The target was the S1 motif domain of transcription elongation factor Spt6 from Emericella nidulans.

Target sequence: GMVVPISIKSIRDDHIEGKLDCGVDALVGESEMTDRYDIPVRAIYSLHQTVPAKVMFLNRKTFTCNVSLR

Starting antibody Fv, numbered sequentially along each chain: VH: EVQLQQSGPELVKPGASVKMSCKASGYDLLFFFMHWVKQKPGQGLEWIGYIVTYDGRTKYNEKFKGKATLTSDKSSSTAYMELSSLTSEDSAVYYCARLFSRKYWGQGTLVTVSA VL: DIVMTQSPATLSVTPGDRVSLSCRASQSISGFLHWYRQKSHESPRLLIKYANERASGIPSRFSGSGSGSDFTLSINSVEPEDVGVYYCQNRSSSPITFGSGTKLEIK

Modelled complex:
Amino acid sequence: GMVVPISIKSIRDDHIEGKLDCGVDALVGESEMTDRYDIPVRAIYSLHQTVPAKVMFLNRKTFTCNVSLR
Amino acid sequence: EVQLQQSGPELVKPGASVKMSCKASGYDLLFFFMHWVKQKPGQGLEWIGYIVTYDGRTKYNEKFKGKATLTSDKSSSTAYMELSSLTSEDSAVYYCARLFSRKYWGQGTLVTVSA
Amino acid sequence: DIVMTQSPATLSVTPGDRVSLSCRASQSISGFLHWYRQKSHESPRLLIKYANERASGIPSRFSGSGSGSDFTLSINSVEPEDVGVYYCQNRSSSPITFGSGTKLEIK
């Protein structure tokens, strides 16, 4: 539930990869990239951009934090 | 490699219902749109709607509200579509697809409605 | 709903021909337009995304152009394997809509 900043490291068609300030990898799934699907994701976000992200859950096996940019 | 495996063909009578499945495998993302598309024989493509498999969010084409019901099981990465009150107009191939990523389509499920 | 109008409905060509397939949206969708090819008895396959970007693995003979409401898929030298039905897809709003298709045939 909490909102934290992430730095965008990769923008792909089906996900965005980022990093939290603490160094944990962030994963933004396809459905969590935006509510504005009338605009390409790359027109909304840029590499190295810092954006607020809502924490959904931490995958403890991969040390990857699933987050939402919605 | 991501694969979308759909359930087999269905031969059904008018007035009945049918439920088909679409299982995603080979991909660990939990938050994706599973779209459903109808294609009548020799005709074009018609978007039915989508479901987010992780949390069950749906969006329907208004034309298919009351006809199609989308559900999902996140533990098995399987999406389902149920079609109700079948008529001959429902005879078609139904695809599941990742339309926003545009890369993956299931093989299709043929539904034939025959008296 | 945004109506996608494709023309021509059928295009019969000789291998090596240069062809253009038209897709017109009933209102502006900017460049949020995708092109698919469906071969007989197969699922559709993505060719062009965002009006002008080839999908991974698509030969360079395929290209897309246009913006706003008028879009074109071009094949600069048709090969026999290009036979199929080509669909454009509106990505810009709900509901997602597809064009009626252009059937490409070899004479």

All structures and effects on binding are computed estimates, and none has been tested experimentally.

The first variant combined heavy p.Leu29Met/p.Phe33His/p.Phe100His with light p.Phe32His. Heavy Phe33 had lain against target Glu30 and Ser31, and light Phe32 against target Asp38, Ile39 and Pro40; the other two made only glancing contacts. As a result of these changes, much predicted affinity was lost. The model found no reliable binding position, perhaps because three hydrophobic rings had become smaller and more polar at once.

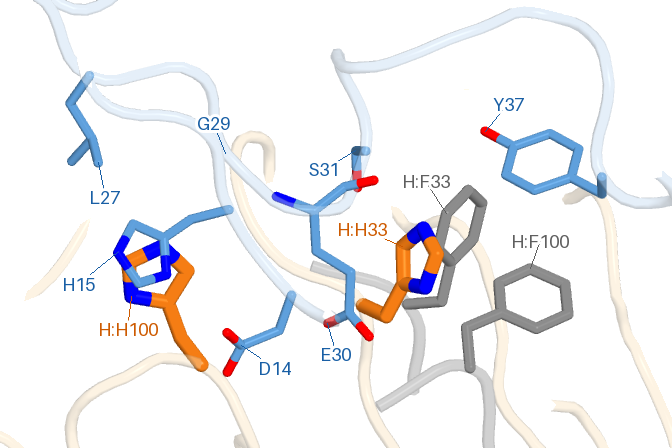
Heavy p.Phe33His/p.Phe100His near target Glu30, Ser31 and Tyr37, with old side chains gray, new ones orange and target residues blue. Here and below, any dashes link polar atoms that lie close in one sampled model; a bond that most other predictions lack is treated as absent in the text.

Heavy p.Leu29Arg and light p.Lys49Tyr replaced a leucine that grazed target Asp14 and a framework lysine that formed a salt bridge with target Asp13. Predicted binding trailed far behind that of the running best, still the starting design. Heavy Arg29 hydrogen-bonded to target His15, but the antibody shifted and the salt bridge disappeared. That charge pair may have helped hold it in place.

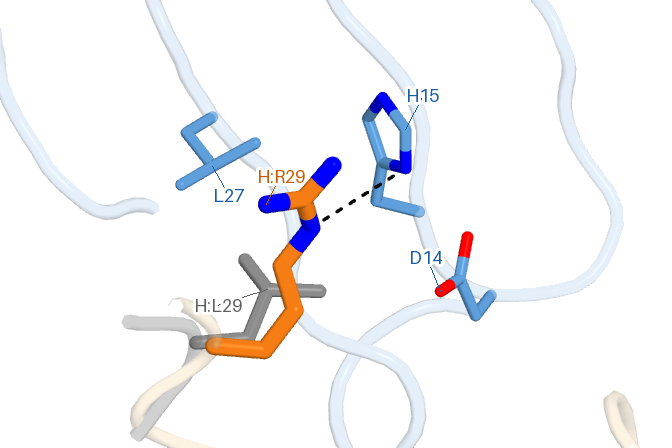
Heavy p.Leu29Arg beside target Asp14, His15 and Leu27.

Heavy p.Phe31Val/p.Arg57Thr altered a ring nestled among target Gly29, Glu32, Met56, Phe57 and Asn66, and an arginine paired with target Glu32. The model flagged an affinity loss. Valine no longer reached Gly29 or Asn66 and lost the backbone hydrogen bonds to target Ser31, while threonine made no lasting contact. Both side chains were probably too short.

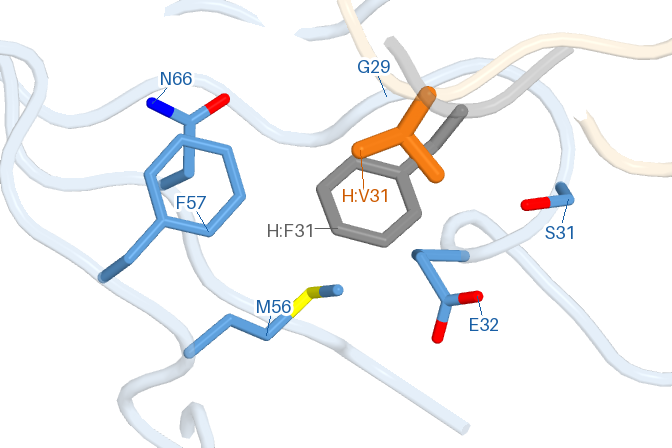
Heavy p.Phe31Val among target Gly29, Glu32, Met56, Phe57 and Asn66.

Light p.Phe32Val/p.Ser92Tyr changed the ring covering target Asp38 to Pro40 and a serine that skimmed Asp38. In the computational screen, the pair was predicted to strengthen binding, and it became the running best. Both new residues rested on Asp38. Moving aromatic bulk from CDR-L1 to CDR-L3 may have suited this target loop.

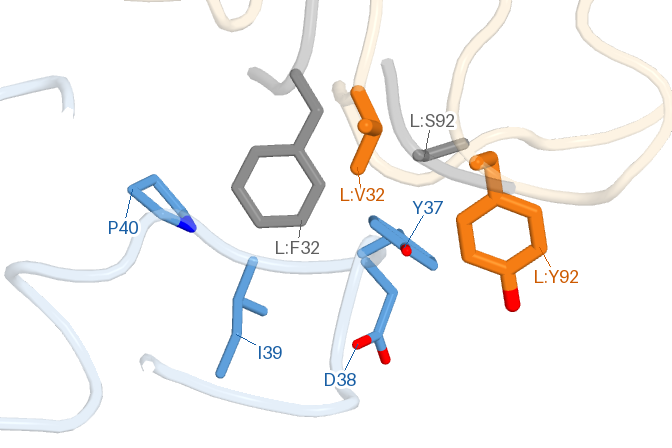
Light p.Phe32Val/p.Ser92Tyr along target Tyr37 to Pro40.

Heavy p.Phe32Tyr added a hydroxyl to a ring lying on target Asp14 and Glu30, while light p.Pro95Val changed a residue without steady target contact. The modelled interface was better than that of the running best, and both changes were kept. Tyrosine retained the same neighbours, and its polar tip plausibly suited their acidity. Elsewhere, heavy Arg57 and light Ser30 gained hydrogen bonds to the target backbone, although heavy Arg98 lost its salt bridge with target Glu30.

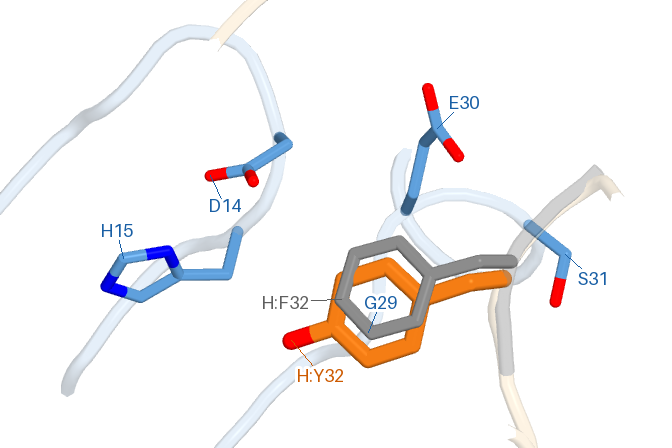
Heavy p.Phe32Tyr near target Asp14 and Glu30.

Next came heavy p.Phe31Leu/p.Phe33Tyr/p.Arg102Gly with light p.Tyr50Ala. Heavy Phe31 had occupied its niche by target Met56, Phe33 had touched target Glu30, Ser31 and Tyr37, and Arg102 had brushed target Asp14. Light Tyr50 had covered target Pro40 and Arg42. For this variant, predicted binding was lower. Heavy Leu31 and Tyr33 preserved most contacts, whereas glycine and alanine held none, so the missing light-chain ring was one plausible cost.

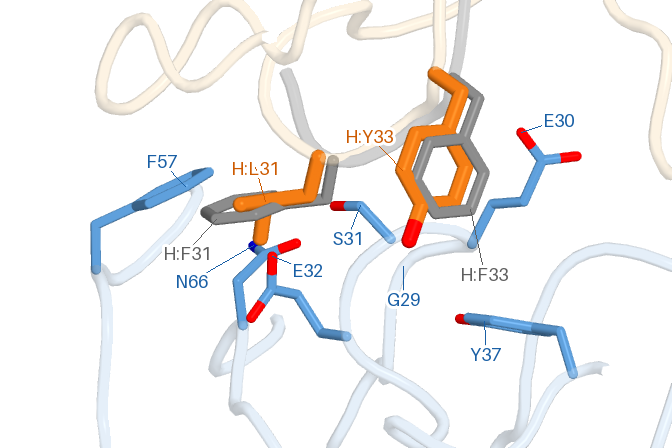
Heavy p.Phe31Leu/p.Phe33Tyr near target Gly29 to Glu32, Tyr37 and Phe57.

Heavy p.Phe33Tyr was then paired with light p.Ser94Gly; both old residues had bordered target Tyr37, the serine only faintly. With these changes, predicted affinity was lost. Heavy Tyr33 added a hydrogen bond to Tyr37 and glycine stayed marginal, so the contacts did not explain the decline.

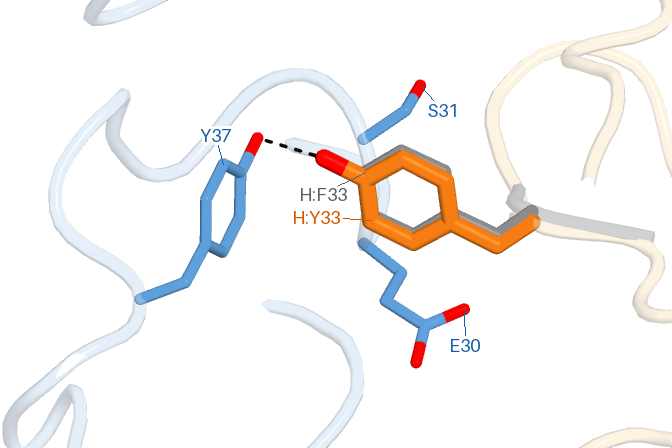
Heavy p.Phe33Tyr with target Glu30, Ser31 and Tyr37.

Light p.Ser94Gly/p.Ile96Val trimmed that same serine and an isoleucine with no persistent target contact. Predicted binding resembled that of the running best, which stayed in place. Contacts were unaltered, suggesting that these side chains contributed little.

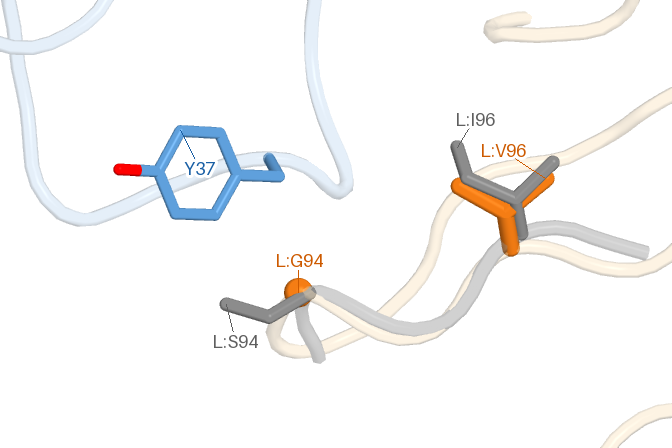
Light p.Ser94Gly/p.Ile96Val near target Tyr37.

Heavy p.Phe33Tyr returned with light p.Gly31Ile/p.Ser94Gly/p.Ile96Val. The one position not yet varied, light Gly31, had made no steady contact. The model flagged an affinity gain, and all four changes entered the running best. Light Ile31 settled on target Pro40, and heavy Tyr33 again hydrogen-bonded to target Tyr37. Since the other changes had brought no gain in pairs, hydrophobic cover of the proline was a likely contributor, although it was never tried alone.

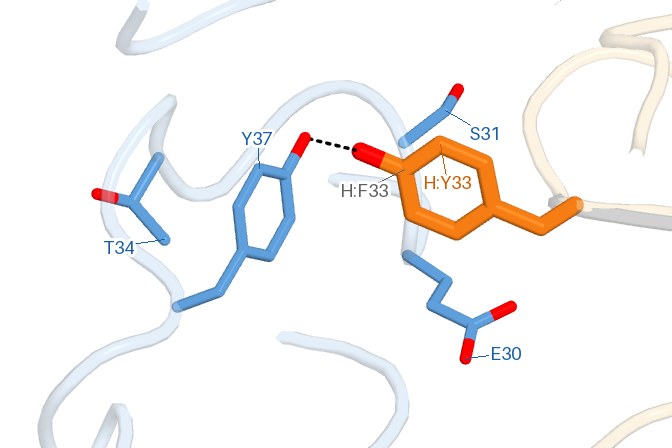
Heavy p.Phe33Tyr among target Glu30, Ser31, Thr34 and Tyr37.

Heavy p.Tyr32Arg/p.Arg98His was combined with light p.Tyr50Met/p.Gly94Leu. Heavy Tyr32 had contacted target Asp14, Gly29 and Glu30, and Arg98 had come to pair with Asp14. Light Tyr50 had spanned target Asp13 and Pro40, and Gly94 had grazed target Tyr37. The screen predicted much weaker binding. Heavy Arg32 and Arg102 formed salt bridges with Asp14 and light Leu94 met Tyr37, but histidine lost contact and methionine scarcely reached Pro40. The new charge pairs apparently could not replace the broad contact of two rings.

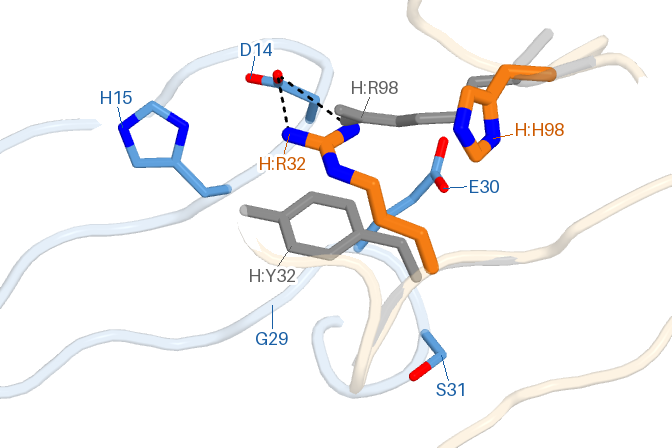
Heavy p.Tyr32Arg/p.Arg98His near target Asp14, Gly29 and Glu30.

Light p.Ile31Trp/p.Arg91Tyr put aromatic rings in place of residues resting on target Pro40 and Tyr37, respectively. The modelled interface was far worse than that of the running best. Each ring kept its predecessor's partner, leaving no clear explanation; crowding or the lost positive charge might have mattered.

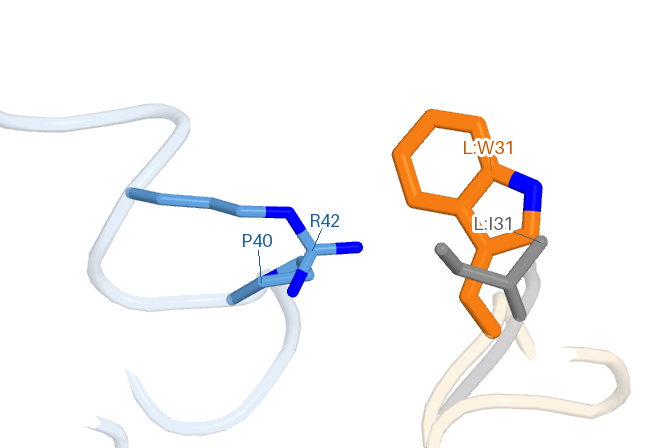
Light p.Ile31Trp beside target Pro40 and Arg42.

Heavy p.Tyr32Ile/p.Tyr54Phe and light p.Tyr50Thr/p.Tyr92Arg replaced four tyrosines. The heavy pair had lain by target Glu30 and on target Met56 and Phe57, the light pair on target Asp13, Pro40 and Asp38. For this variant, predicted binding was much lower. The antibody shifted, light Lys49 lost its salt bridge, and only heavy Phe54 kept a firm contact, with Phe57. The rings had probably helped seat both chains.

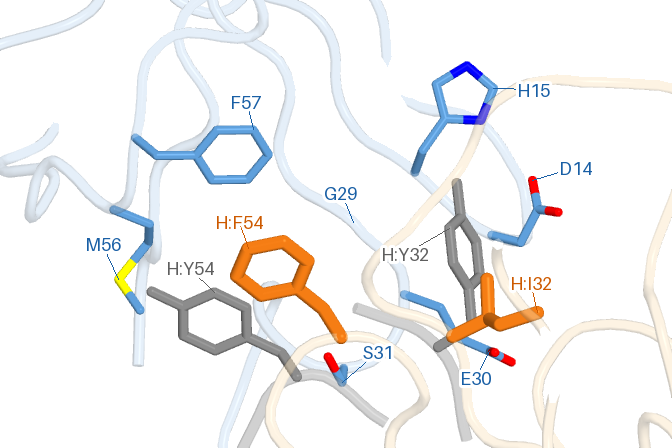
Heavy p.Tyr32Ile/p.Tyr54Phe near target Glu30, Ser31, Met56 and Phe57.

Heavy p.Arg57Asp reversed the charge facing target Glu32, and light p.Tyr50Lys replaced the ring on target Asp13 and Pro40. As a result, a great deal of predicted affinity was lost. Lysine paired with Asp13 but left Pro40, aspartate made no stable contact, and the antibody moved. Repulsion from Glu32 and lost packing were both plausible causes.

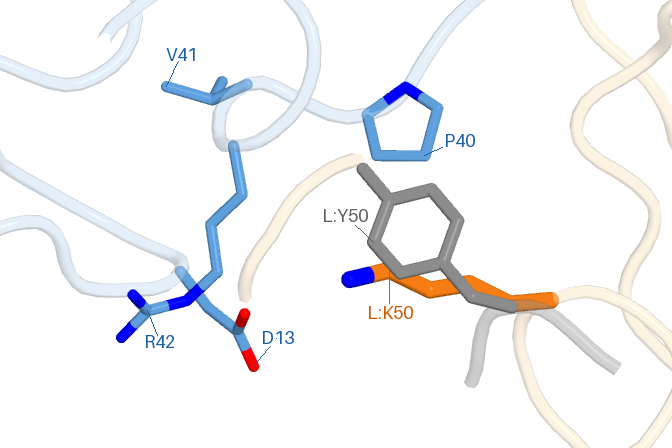
Light p.Tyr50Lys near target Asp13, Pro40 and Arg42.

Heavy p.Phe31Leu/p.Asp55Gly changed the ring by target Met56 and Phe57 and removed a negative charge close to target Glu32. Predicted binding resembled that of the running best, and the pair was not kept. Leucine held the backbone hydrogen bonds and every neighbour except target Gly29. It seemed an adequate filler, though relief of repulsion could have masked a small cost.

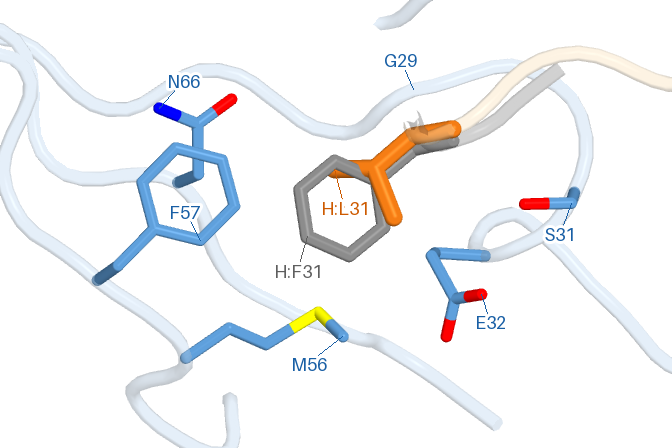
Heavy p.Phe31Leu among target Glu32, Met56, Phe57 and Asn66.

Heavy p.Phe100Leu altered a ring that only brushed target Asp13 and Glu30, while light p.Tyr50Phe removed the hydroxyl from the ring on target Asp13 and Pro40. The model flagged little change in affinity, and the running best stood. Leucine lost contact, but light Phe50 kept both partners, suggesting that the ring mattered more than its hydroxyl.

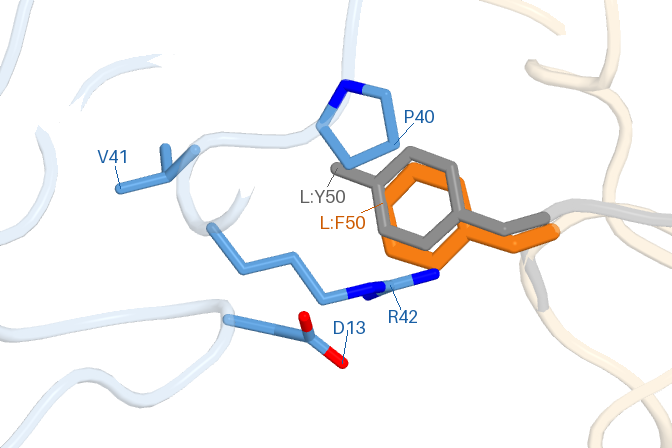
Light p.Tyr50Phe beside target Asp13 and Pro40.

Heavy p.Tyr32Phe/p.Tyr54Glu came with light p.Arg91Lys/p.Tyr92Val. The heavy residues had touched the target patches around Glu30 and Phe57, and the light ones target Tyr37 and Asp38. The screen predicted far weaker binding. Lysine stayed on Tyr37, but phenylalanine lost Asp14 and Gly29, glutamate lost Met56, and valine fell short of Asp38. These losses probably added up.

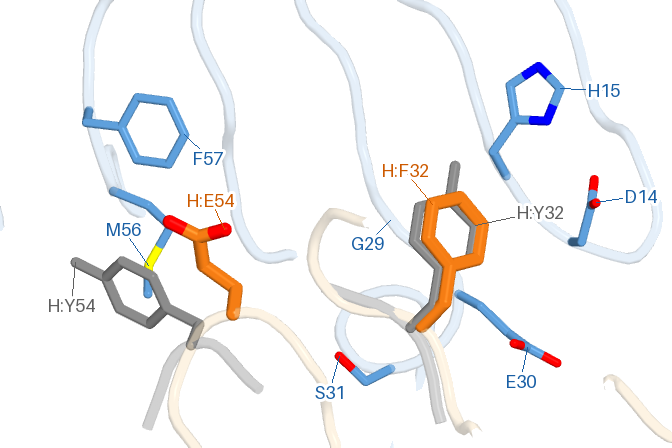
Heavy p.Tyr32Phe/p.Tyr54Glu near target Asp14, Glu30, Met56 and Phe57.

Heavy p.Tyr32Phe and light p.Tyr92Thr revisited the tyrosines on target Asp14, Gly29 and Glu30 and on target Asp38. The modelled interface was worse than that of the running best. Phenylalanine retained only Glu30 and threonine had no steady partner. This supported tyrosine at one or both sites without separating their effects.

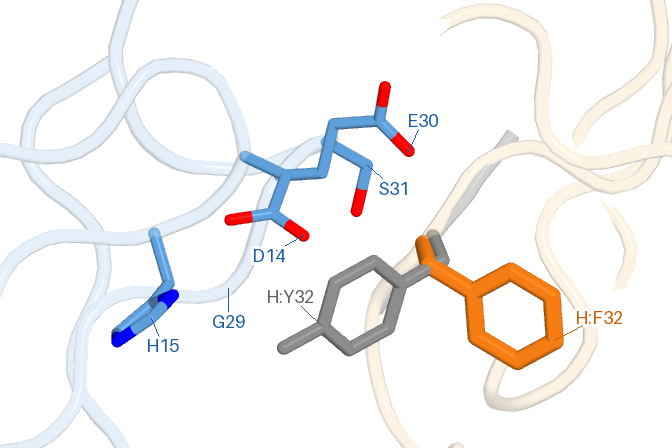
Heavy p.Tyr32Phe with target Asp14, Gly29 and Glu30.

Heavy p.Phe31Tyr added a hydroxyl in the niche by target Met56 and Phe57, and light p.Val32Phe restored the original ring in place of the valine on target Asp38. For this variant, predicted binding was much lower. Heavy Tyr31 lost Phe57, while light Phe32 spread across target Tyr37 to Pro40. The hydroxyl may have fitted poorly, or the ring may have crowded the now larger light residues 31 and 92.

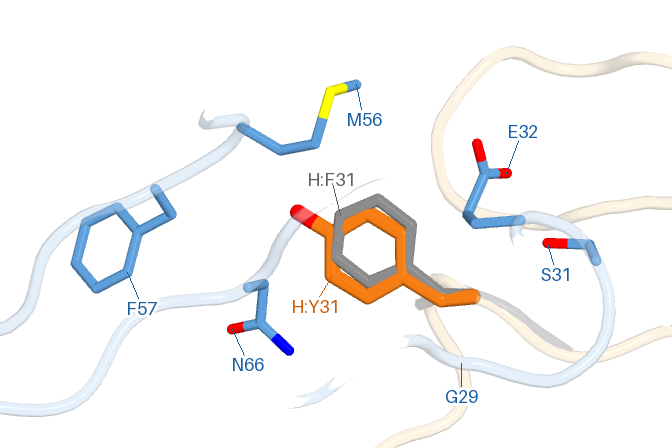
Heavy p.Phe31Tyr among target Gly29, Glu32, Met56, Phe57 and Asn66.

The best design overall carried heavy p.Phe32Tyr/p.Phe33Tyr and light p.Gly31Ile/p.Phe32Val/p.Ser92Tyr/p.Ser94Gly/p.Pro95Val/p.Ile96Val. It was predicted to bind far better than the starting design, with a confidently modelled interface.

Final sequence: VH: EVQLQQSGPELVKPGASVKMSCKASGYDLLFYYMHWVKQKPGQGLEWIGYIVTYDGRTKYNEKFKGKATLTSDKSSSTAYMELSSLTSEDSAVYYCARLFSRKYWGQGTLVTVSA VL: DIVMTQSPATLSVTPGDRVSLSCRASQSISIVLHWYRQKSHESPRLLIKYANERASGIPSRFSGSGSGSDFTLSINSVEPEDVGVYYCQNRYSGVVTFGSGTKLEIK

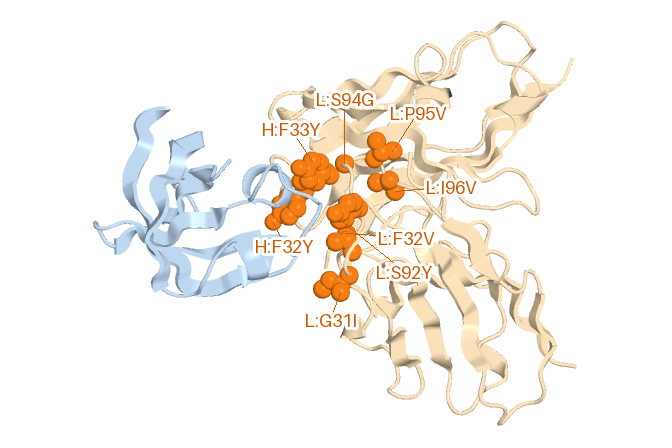
The final complex, with the target pale blue, the binder pale orange and side chains that differ from the start as orange spheres.

The predictions favored a CDR-H1 anchored to target Glu30 and Ser31 by backbone hydrogen bonds, with phenylalanine or perhaps leucine at heavy 31 and tyrosine at heavy 32. Heavy Tyr54 covered target Met56 and Phe57, while heavy Tyr33 helped only in combination, if at all. On the light chain, they favored isoleucine at 31 and an aromatic ring at 50 over target Pro40, with a small valine at 32 and tyrosine at 92 against target Asp38. Positive side chains at heavy 57, heavy 98 and light 49 matched target Glu32, Asp14 and Asp13.

Because changes always came in groups, these preferences remained inferences. The models argued against removing those salt bridges, trading well-seated rings for short or charged residues, and adding further bulk at light 31 and 32.